The target is a DsrE family protein from Candidatus Nanohaloarchaea.

Target sequence: MSNIIFYFRQVIYPMKTVFHLSTDSSDKVSEMLGNIKNLWDDDGVDMESTAAVLNADAVKIAEKESEASEFLEPMIEAGLDLKICSNSLSGIEADRDEMIEGIEVVSSGVGELNRLQEDGYNYIRI

Starting minibinder sequence: MKTAEERLDELLELVRREASPELVKLLEDLVASMRANGQDTGPSDEFAILVAERILERARAAQ

A model of the two together, with the target as the first chain:
Amino acid sequence: MSNIIFYFRQVIYPMKTVFHLSTDSSDKVSEMLGNIKNLWDDDGVDMESTAAVLNADAVKIAEKESEASEFLEPMIEAGLDLKICSNSLSGIEADRDEMIEGIEVVSSGVGELNRLQEDGYNYIRI
Amino acid sequence: MKTAEERLDELLELVRREASPELVKLLEDLVASMRANGQDTGPSDEFAILVAERILERARAAQ
């Protein structure tokens, strides 16, 4: 094996990360937000893509009237790919227009998590 | 000339007085998480400043 492989391990490797949240608990929401910012501020990490998939009760935090929207909107503008499970959105009887701008509604949260991991995303459950 | 850290500390005092307890907790938890890692806080403080200013703007508009 050549020294080139060893040197590549010392180079910052571009990463893709997906955070998964299933609850609207304020402690868990705060944990997710902090972990995203800590990851973005880690000089040893070159983030190619950061996603968050919300399912179950967590989809509520993406409502325009949610207090968490004050944090999510600036994060989306900063490059967070925020994804909402369509089935969970139907479960809380909310329309897409009640959600903050810039989100993506996906057919299922679990399906999207599987697709992202197949695309090389590292999975972090909150 | 104020640093980002000094500006954020001032904004946090205003947020504590003007925003809901839930928003205050979320913002303070975020700031504490960022500061606990021992990283250069300049860029992280600027993000928290942006969020704090949005919170204050909306709280004052609702008065």
């Amino acid at each position: 094996m050549s020294n080139i492989i060893f040197y590549f391990r010392q180079v910052i490797y571009p990463m893709k990360t997906v955070f998964h949240l299933s609850t609207d608990s304020s402690d868990k929401v705060s944990e997710m937000l902090g972990n995203i910012k800590n990851l973005w501020d880690d000089d040893g990490v070159d983030m190619e893509s950061t996603a968050a998939v919300l399912n179950a009760d967590a989809v509520k935090i993406a409502e325009k009237e949610s207090e968490a929207s004050e944090f999510l909107e600036p994060m989306i503008e900063a490059g967070l790919d925020l994804k909402i499970c369509s089935n969970s959105l139907s479960g809380i009887e909310a329309d897409r227009d009640e959600m903050i701008e810039g989100i993506e509604v996906v057919s299922s949260g679990v399906g999207e998590l599987n697709r992202l991991q197949e695309d090389g995303y590292n999975y972090i459950r909150i | 000339m104020k640093t980002a850290e000094e500006r954020l500390d001032e904004l946090l005092e205003l947020v504590r007085r003007e925003a809901s307890p839930e928003l205050v907790k979320l913002l303070e938890d975020l700031v504490a998480s960022m500061r606990a890692n021992g990283q250069d806080t300049g860029p992280s403080d600027e993000f928290a400043i942006l969020v704090a200013e949005r919170i204050l703007e909306r709280a004052r508009a609702a008065q």

All structures and outcomes here are computed, so each verdict reflects a prediction rather than a measurement.

## Candidate 1

D29→W is predicted to weaken binding sharply. In the starting design, D29 on the binder's second helix lies near the like-charged target D27. Tryptophan removes that charge, but the model can no longer place the binder reliably, perhaps because the large ring fits poorly against this polar patch.

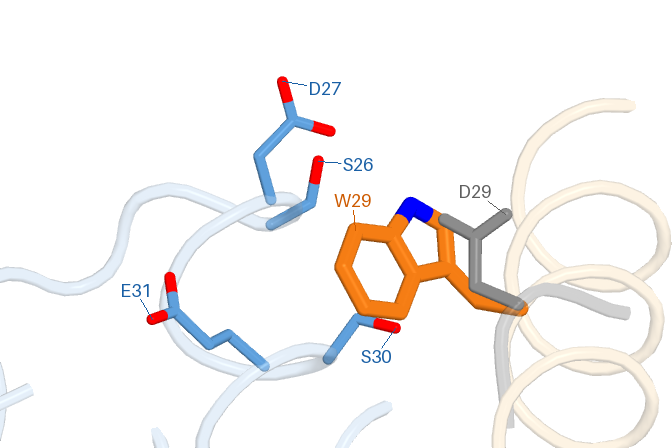
D29→W overlaid on the earlier pose near target D27 and S30, with the old side chain gray, the new one orange and target residues blue. These views use one predicted model apiece and draw its polar contacts as dashes; some don't hold up in repeat predictions, and the text doesn't count them.

## Candidate 2

E22→G ranks better and becomes the current lead. The binder's E22, in helix 2, presses against target E67, bringing negative charges together. Glycine hardly reaches E67, which plausibly relieves the repulsion. Binder L26 also gains contact with target E67, and binder I55 with target F71.

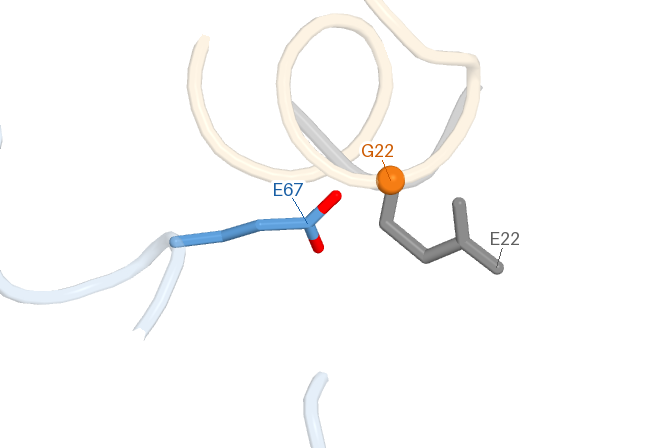
E22→G beside target E67.

## Candidate 3

With L23→V, the design is far more likely to bind, by the model, and is carried forward. This helix 2 side chain keeps its contact with target E67 and exchanges target E70 for F71, a more natural partner for a nonpolar group. Binder D29 gains a hydrogen bond to target S30, and binder V51 meets target P74, suggesting that the shorter residue lets the helices settle better.

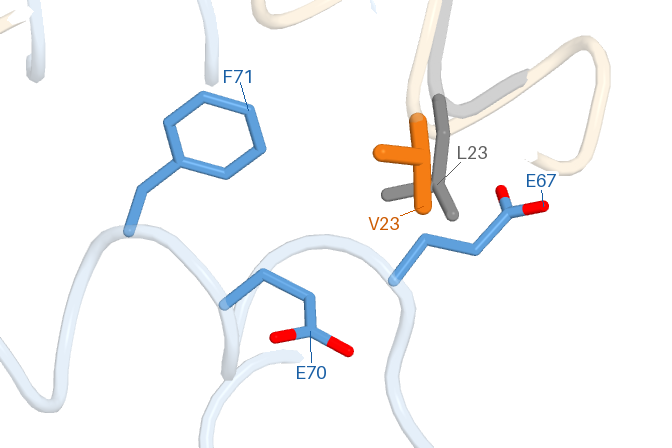
L23→V with target E67, E70 and F71.

## Candidate 4

S33→M/F47→M ranks worse than the current lead, and the binder docks differently. Binder S33, in helix 2, gives up its hydrogen bond to target N38, and the methionine lies against target E70 and F71 instead. In helix 3, M47 retains target K37 and M75 but loses the P74 contact made by the phenylalanine. Either change could be responsible.

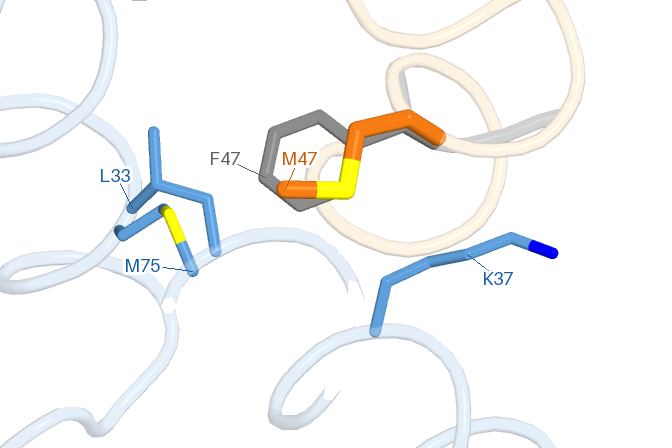
F47→M near target L33, K37 and M75, with the old binder overlaid on the new pose.

## Candidate 5

S33→Y is predicted to weaken binding greatly. The binder's serine hydrogen-bonds to target N38, whereas tyrosine leaves no dependable binding arrangement. Both carry a hydroxyl, but tyrosine holds it much farther out. Together with the methionine result, this suggests limited room here.

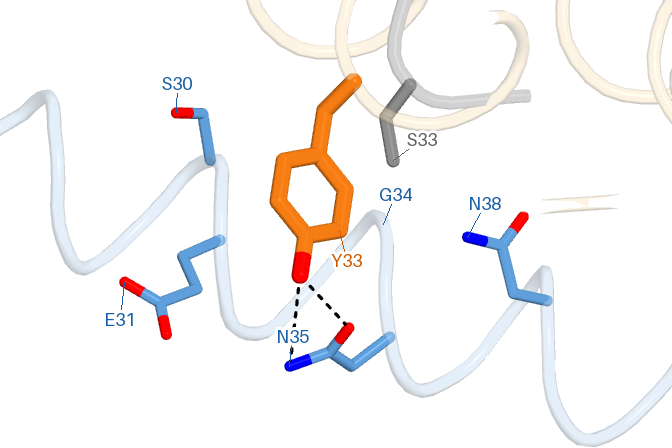
S33→Y near target G34, N35 and N38.

## Candidate 6

Q39→I makes the design less likely to bind, by the model. The glutamine, in a binder loop, only grazes target D42. Isoleucine contacts target V29, S30, A68 and F71, but in a different docking arrangement. These are largely residues that binder L26 otherwise covers, so the new packing probably replaces existing contacts rather than adding to them.

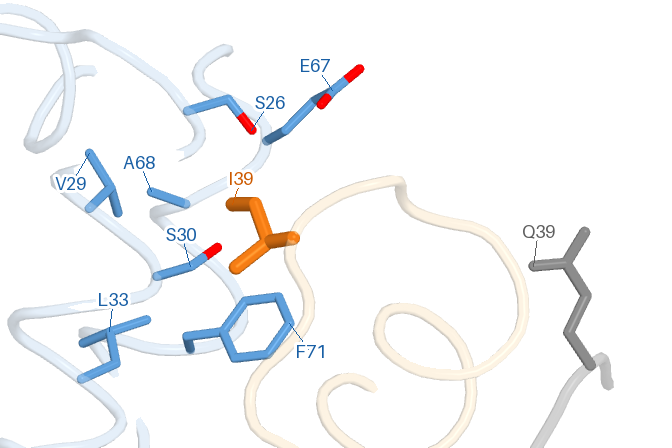
Q39→I near target V29, S30, A68 and F71, with the old binder overlaid on the new pose.

## Candidate 7

K25→I/I55→L ranks far worse. In the current lead, K25 in helix 2 touches target S26 and forms a salt bridge with target D27, while I55 in helix 3 rests on target E70 and F71. The variant has no reliable placement. The lost positive charge is a plausible cause, but the altered branching at position 55 may also matter.

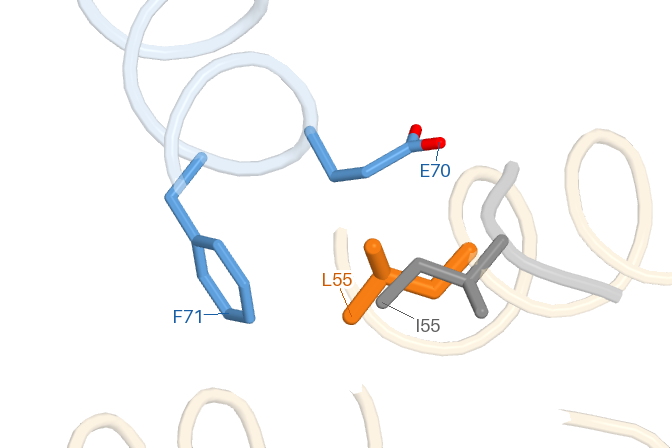
I55→L beside target E70 and F71, overlaid on the earlier pose.

## Candidate 8

For L26→R/D29→H/R54→E, the model predicts much weaker binding and settles on no convincing complex. Binder L26 normally nestles among target V29, S30, E67, A68 and F71, where a charge is probably unwelcome. Histidine replaces the aspartate that hydrogen-bonds to target S30. In helix 3, R54 pairs with target E70 and E73, which glutamate should repel. The individual effects cannot be separated.

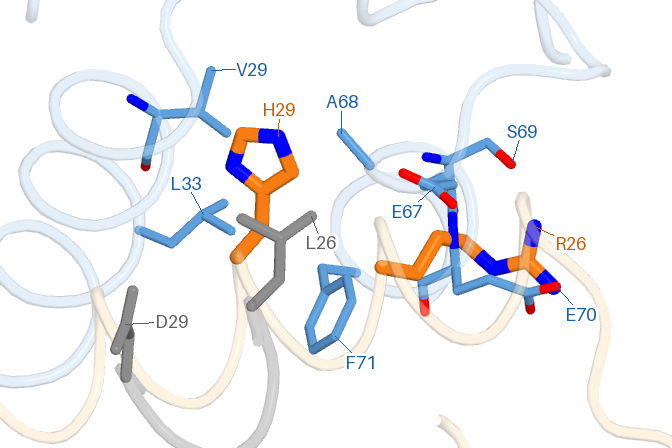
L26→R/D29→H near target V29, L33, E67 and F71, overlaid on the earlier pose.

## Candidate 9

L27→N leaves the design far less likely to bind, by the model. The leucine, in helix 2, leans on the ring of target F71, and with asparagine the binder's position becomes uncertain. A polar amide probably covers the ring poorly and may also loosen the binder's own core.

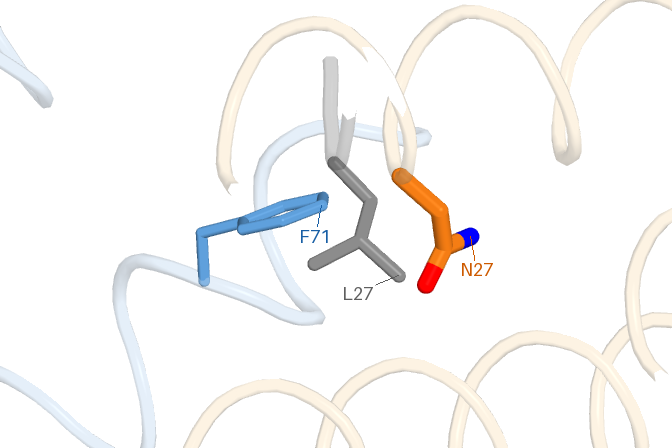
L27→N beside target F71, overlaid on the earlier pose.

## Candidate 10

E5→R/V23→H/A36→G ranks about the same, so the current lead stays. Binder positions 5, in helix 1, and 36, in helix 2, make no consistent target contact before or after. The binder docks differently, with H23 touching and hydrogen-bonding to target E77, whereas the valine lies against target E67 and F71.

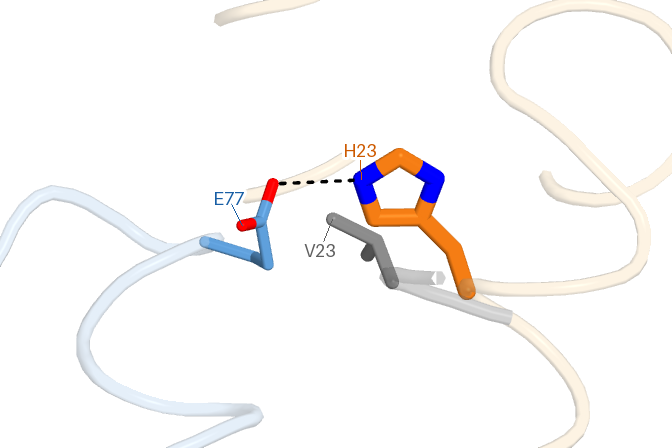
V23→H beside target E77, with the old binder overlaid on the new pose.

## Candidate 11

V23→H/L30→F/G42→A is predicted to strengthen binding and becomes the current lead. In helix 2, F30 keeps the leucine's contacts with target L33, K37 and F71 and adds G34, whose lack of a side chain may accommodate the ring. Binder H23 retains target E67 but not F71, and position 42, in helix 3, stays off the interface.

Elsewhere, binder L26, L50 and V51 gain contacts with target L33, P74 and E70, respectively, while binder S20 and D29 lose hydrogen bonds to target E67 and S30. Fuller nonpolar packing may explain the gain, although no single change can be credited.

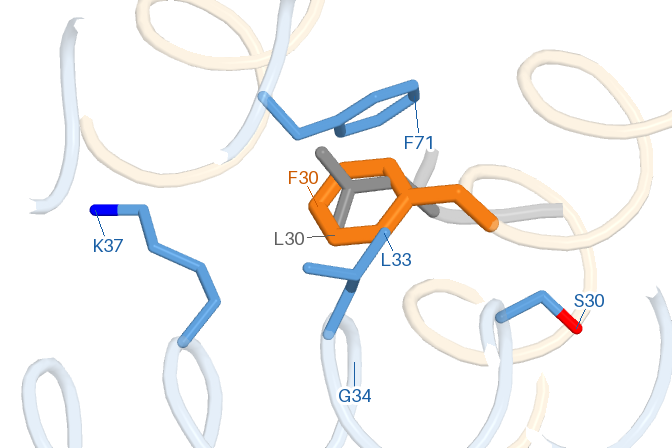
L30→F with target L33, G34, K37 and F71.

## Candidate 12

L26→S ranks far worse. In the current lead, this helix 2 leucine spans target V29, S30, L33, E67, A68 and F71. Serine yields no trustworthy docking, presumably because it is too small and polar to fill that partly hydrophobic hollow.

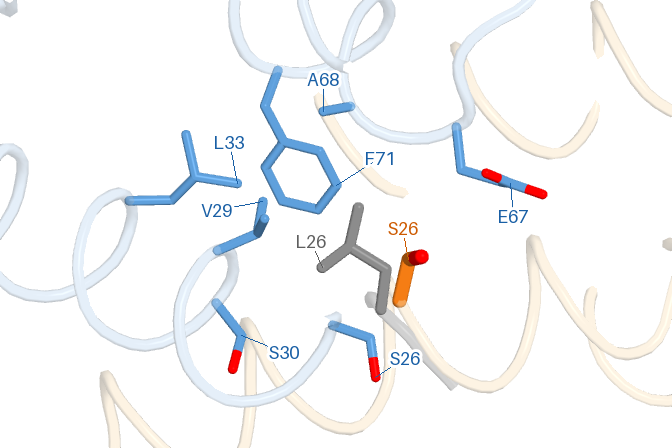
L26→S among target V29, L33, A68 and F71, overlaid on the earlier pose.

## Candidate 13

S44→N/F47→Y/I55→W, all in helix 3, is predicted to weaken binding substantially. Binder N44 loses the serine's hydrogen bond to target D41. Y47 hydrogen-bonds to the backbone of target F71 but loses P74, and W55 adds packing on target F71 and a hydrogen bond to the E67 backbone. Binder R54 gains a salt bridge to target E77 but releases the E70 backbone, and binder L26 leaves target L33. The larger side chains may disturb the fit more than their new bonds repay.

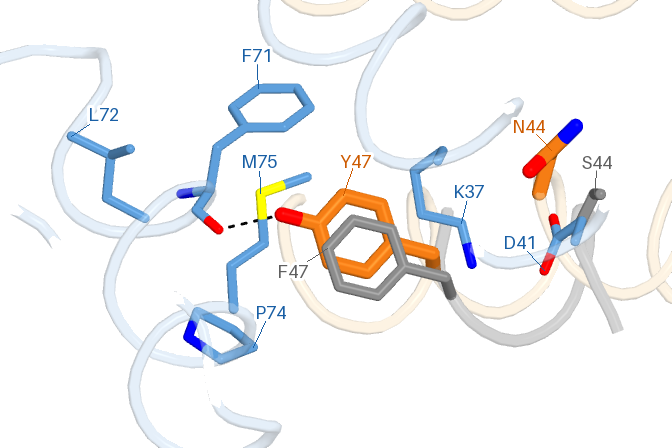
S44→N/F47→Y with target K37, D41, F71, P74 and M75.

## Candidate 14

L26→F is less likely to bind, by the model, than the current lead. The ring keeps target V29, E67, A68 and F71 and reaches target S26, but loses S30 and L33. Binder K25 also loses its salt bridge to target D27. Hydrophobicity alone therefore seems insufficient, and leucine's shape appears to suit the hollow better.

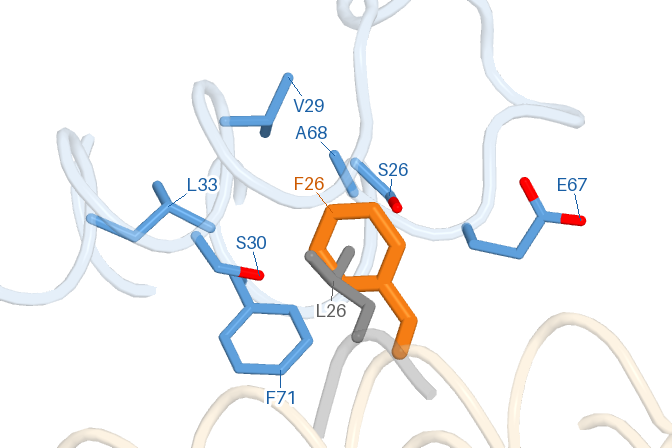
L26→F with target S26, V29, L33, A68 and F71.

## Candidate 15

F47→Y/R54→N ranks far worse, with no well-defined complex. Binder F47 rests on target K37, F71, P74 and M75, a largely nonpolar surface that may disfavor an added hydroxyl. Binder R54 forms salt bridges with target E70 and E73, hydrogen-bonds to the E70 backbone and touches P74. Asparagine lacks both its charge and its reach, so either change could account for the decline.

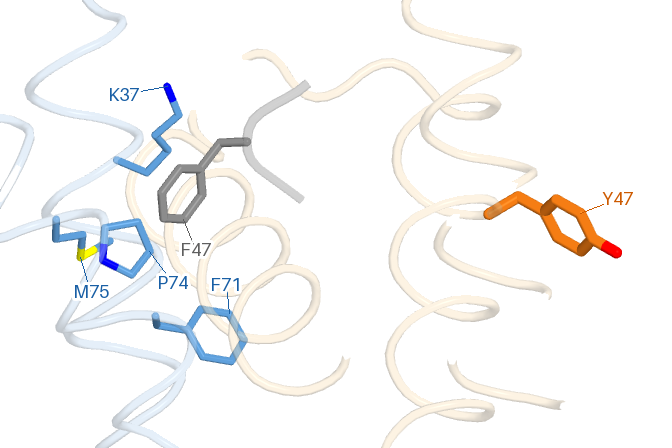
F47→Y near target K37, F71, P74 and M75, overlaid on the earlier pose.

## Candidate 16

The model predicts that P43→E/R54→K strengthens binding, and it is carried forward. In helix 3, P43 only brushes target K37, and E43 has no consistent target contact. Binder K54 keeps the salt bridge to target E73 and the contact with P74, but now simply lies against E70. Binder S20 regains its hydrogen bond to target E67, and binder H23 forms hydrogen bonds with target E70 and the E67 backbone, though binder L26 loses target L33.

Lysine preserves the positive charge missing from the glutamate and asparagine variants. Removing proline might also steady the helix, and the two effects are not isolated.

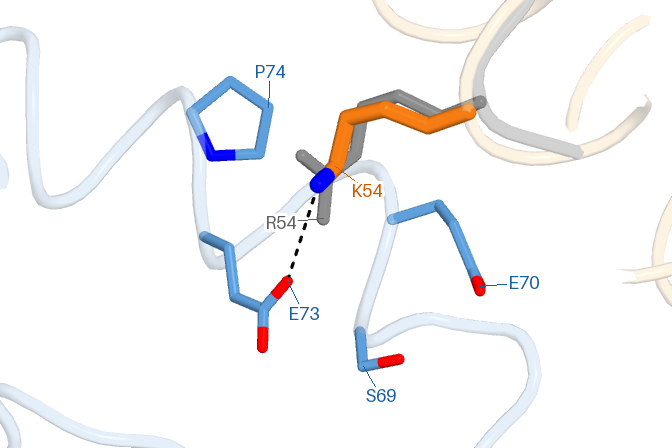
R54→K with target E70, E73 and P74.

## Candidate 17

R58→Y causes a large drop in predicted binding. The arginine, in helix 3, forms salt bridges with target E65 and E70 and hydrogen bonds to the backbone of E65 and S66. Tyrosine merely skims E70, and binder H23, K25 and D29 also lose contacts. This acidic loop and the adjoining helix appear to need a long, positively charged partner.

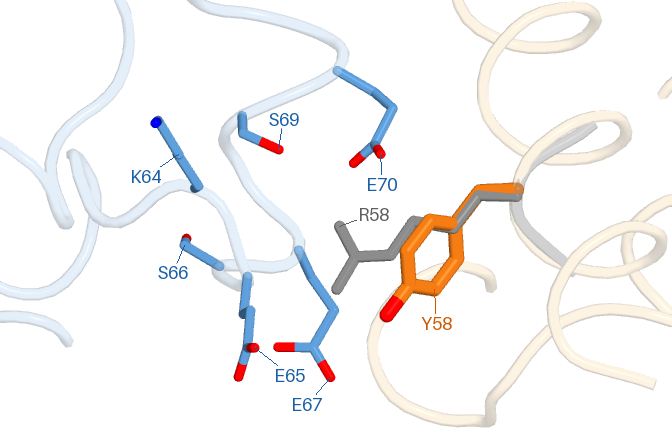
R58→Y near target E65, S66 and E70.

## Candidate 18

I55→F ranks far worse. Both side chains contact target E70 and F71, so the direct contacts do not explain the result. Binder R58 gains contacts with target K64 and E70, while binder S20, H23 and D29 lose hydrogen bonds to target E67, its backbone and S30, respectively. The bulkier ring may nudge helix 2 out of position.

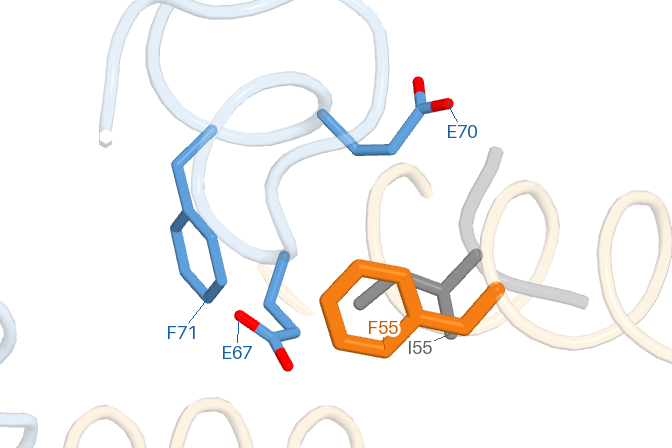
I55→F with target E67, E70 and F71.

## Candidate 19

M34→I leaves predicted binding essentially unchanged and is not adopted. The methionine, in helix 2, scarcely reaches target N38, whereas isoleucine contacts target K37. Binder D29 loses its hydrogen bond to target S30, which may offset any benefit.

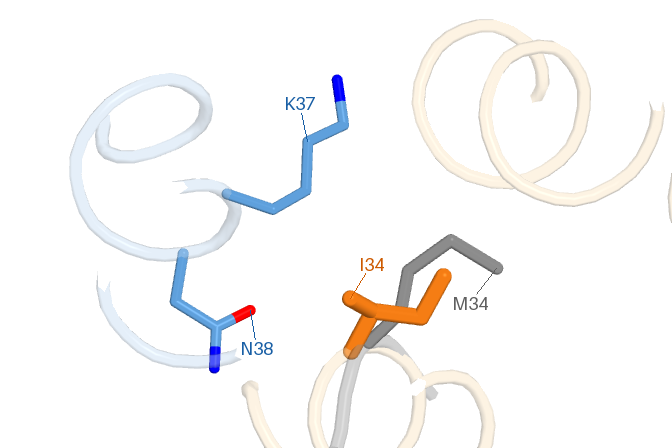
M34→I near target K37 and N38.

## The final design and the target's preferences

Candidate 16 is the best overall. It ranks far better than the starting design and has a confidently predicted interface. Relative to the start, it carries E22→G/L23→H/L30→F/G42→A/P43→E/R54→K.

Final sequence: MKTAEERLDELLELVRREASPGHVKLLEDFVASMRANGQDTAESDEFAILVAEKILERARAAQ

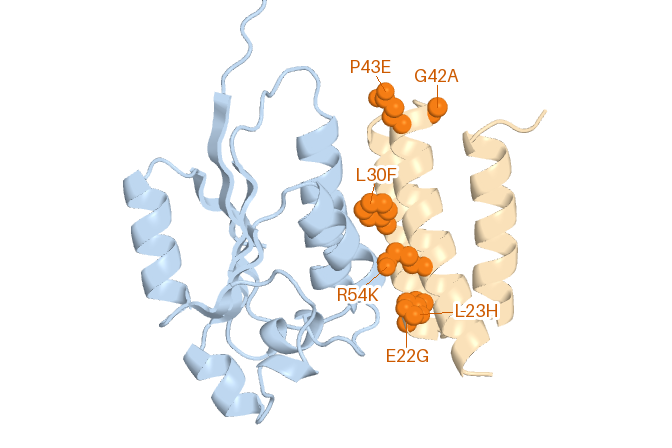
The final complex, with the target pale blue, the binder pale orange and side chains that differ from the start shown as orange spheres.

The predictions favor a closely fitted nonpolar center around target F71, extending to V29, L33, P74 and M75. Binder L26, L27, F30, F47, V51 and I55 supply it. Leucine is preferred at 26 and 27, and isoleucine at 55. Phenylalanine appears to suit 30 and 47, although those positions are only changed in combination with others.

Around this center, the predictions favor positive charges facing the target's acidic rim: binder R58 toward E65 and E70, lysine or arginine at 54 toward E73, and probably K25 toward D27. Beside target E67, glycine is preferred over glutamate at binder position 22, and valine over leucine at 23, where histidine can also serve by hydrogen-bonding. The small binder residues S33 and S44 reach target N38 and D41.

The model argues against polar replacements in the center, loss of the positive charges, and bulky aromatic rings at binder positions 26, 29, 33 and 55. It also disfavors isoleucine at loop position 39, where new contacts come at the price of a different docking arrangement.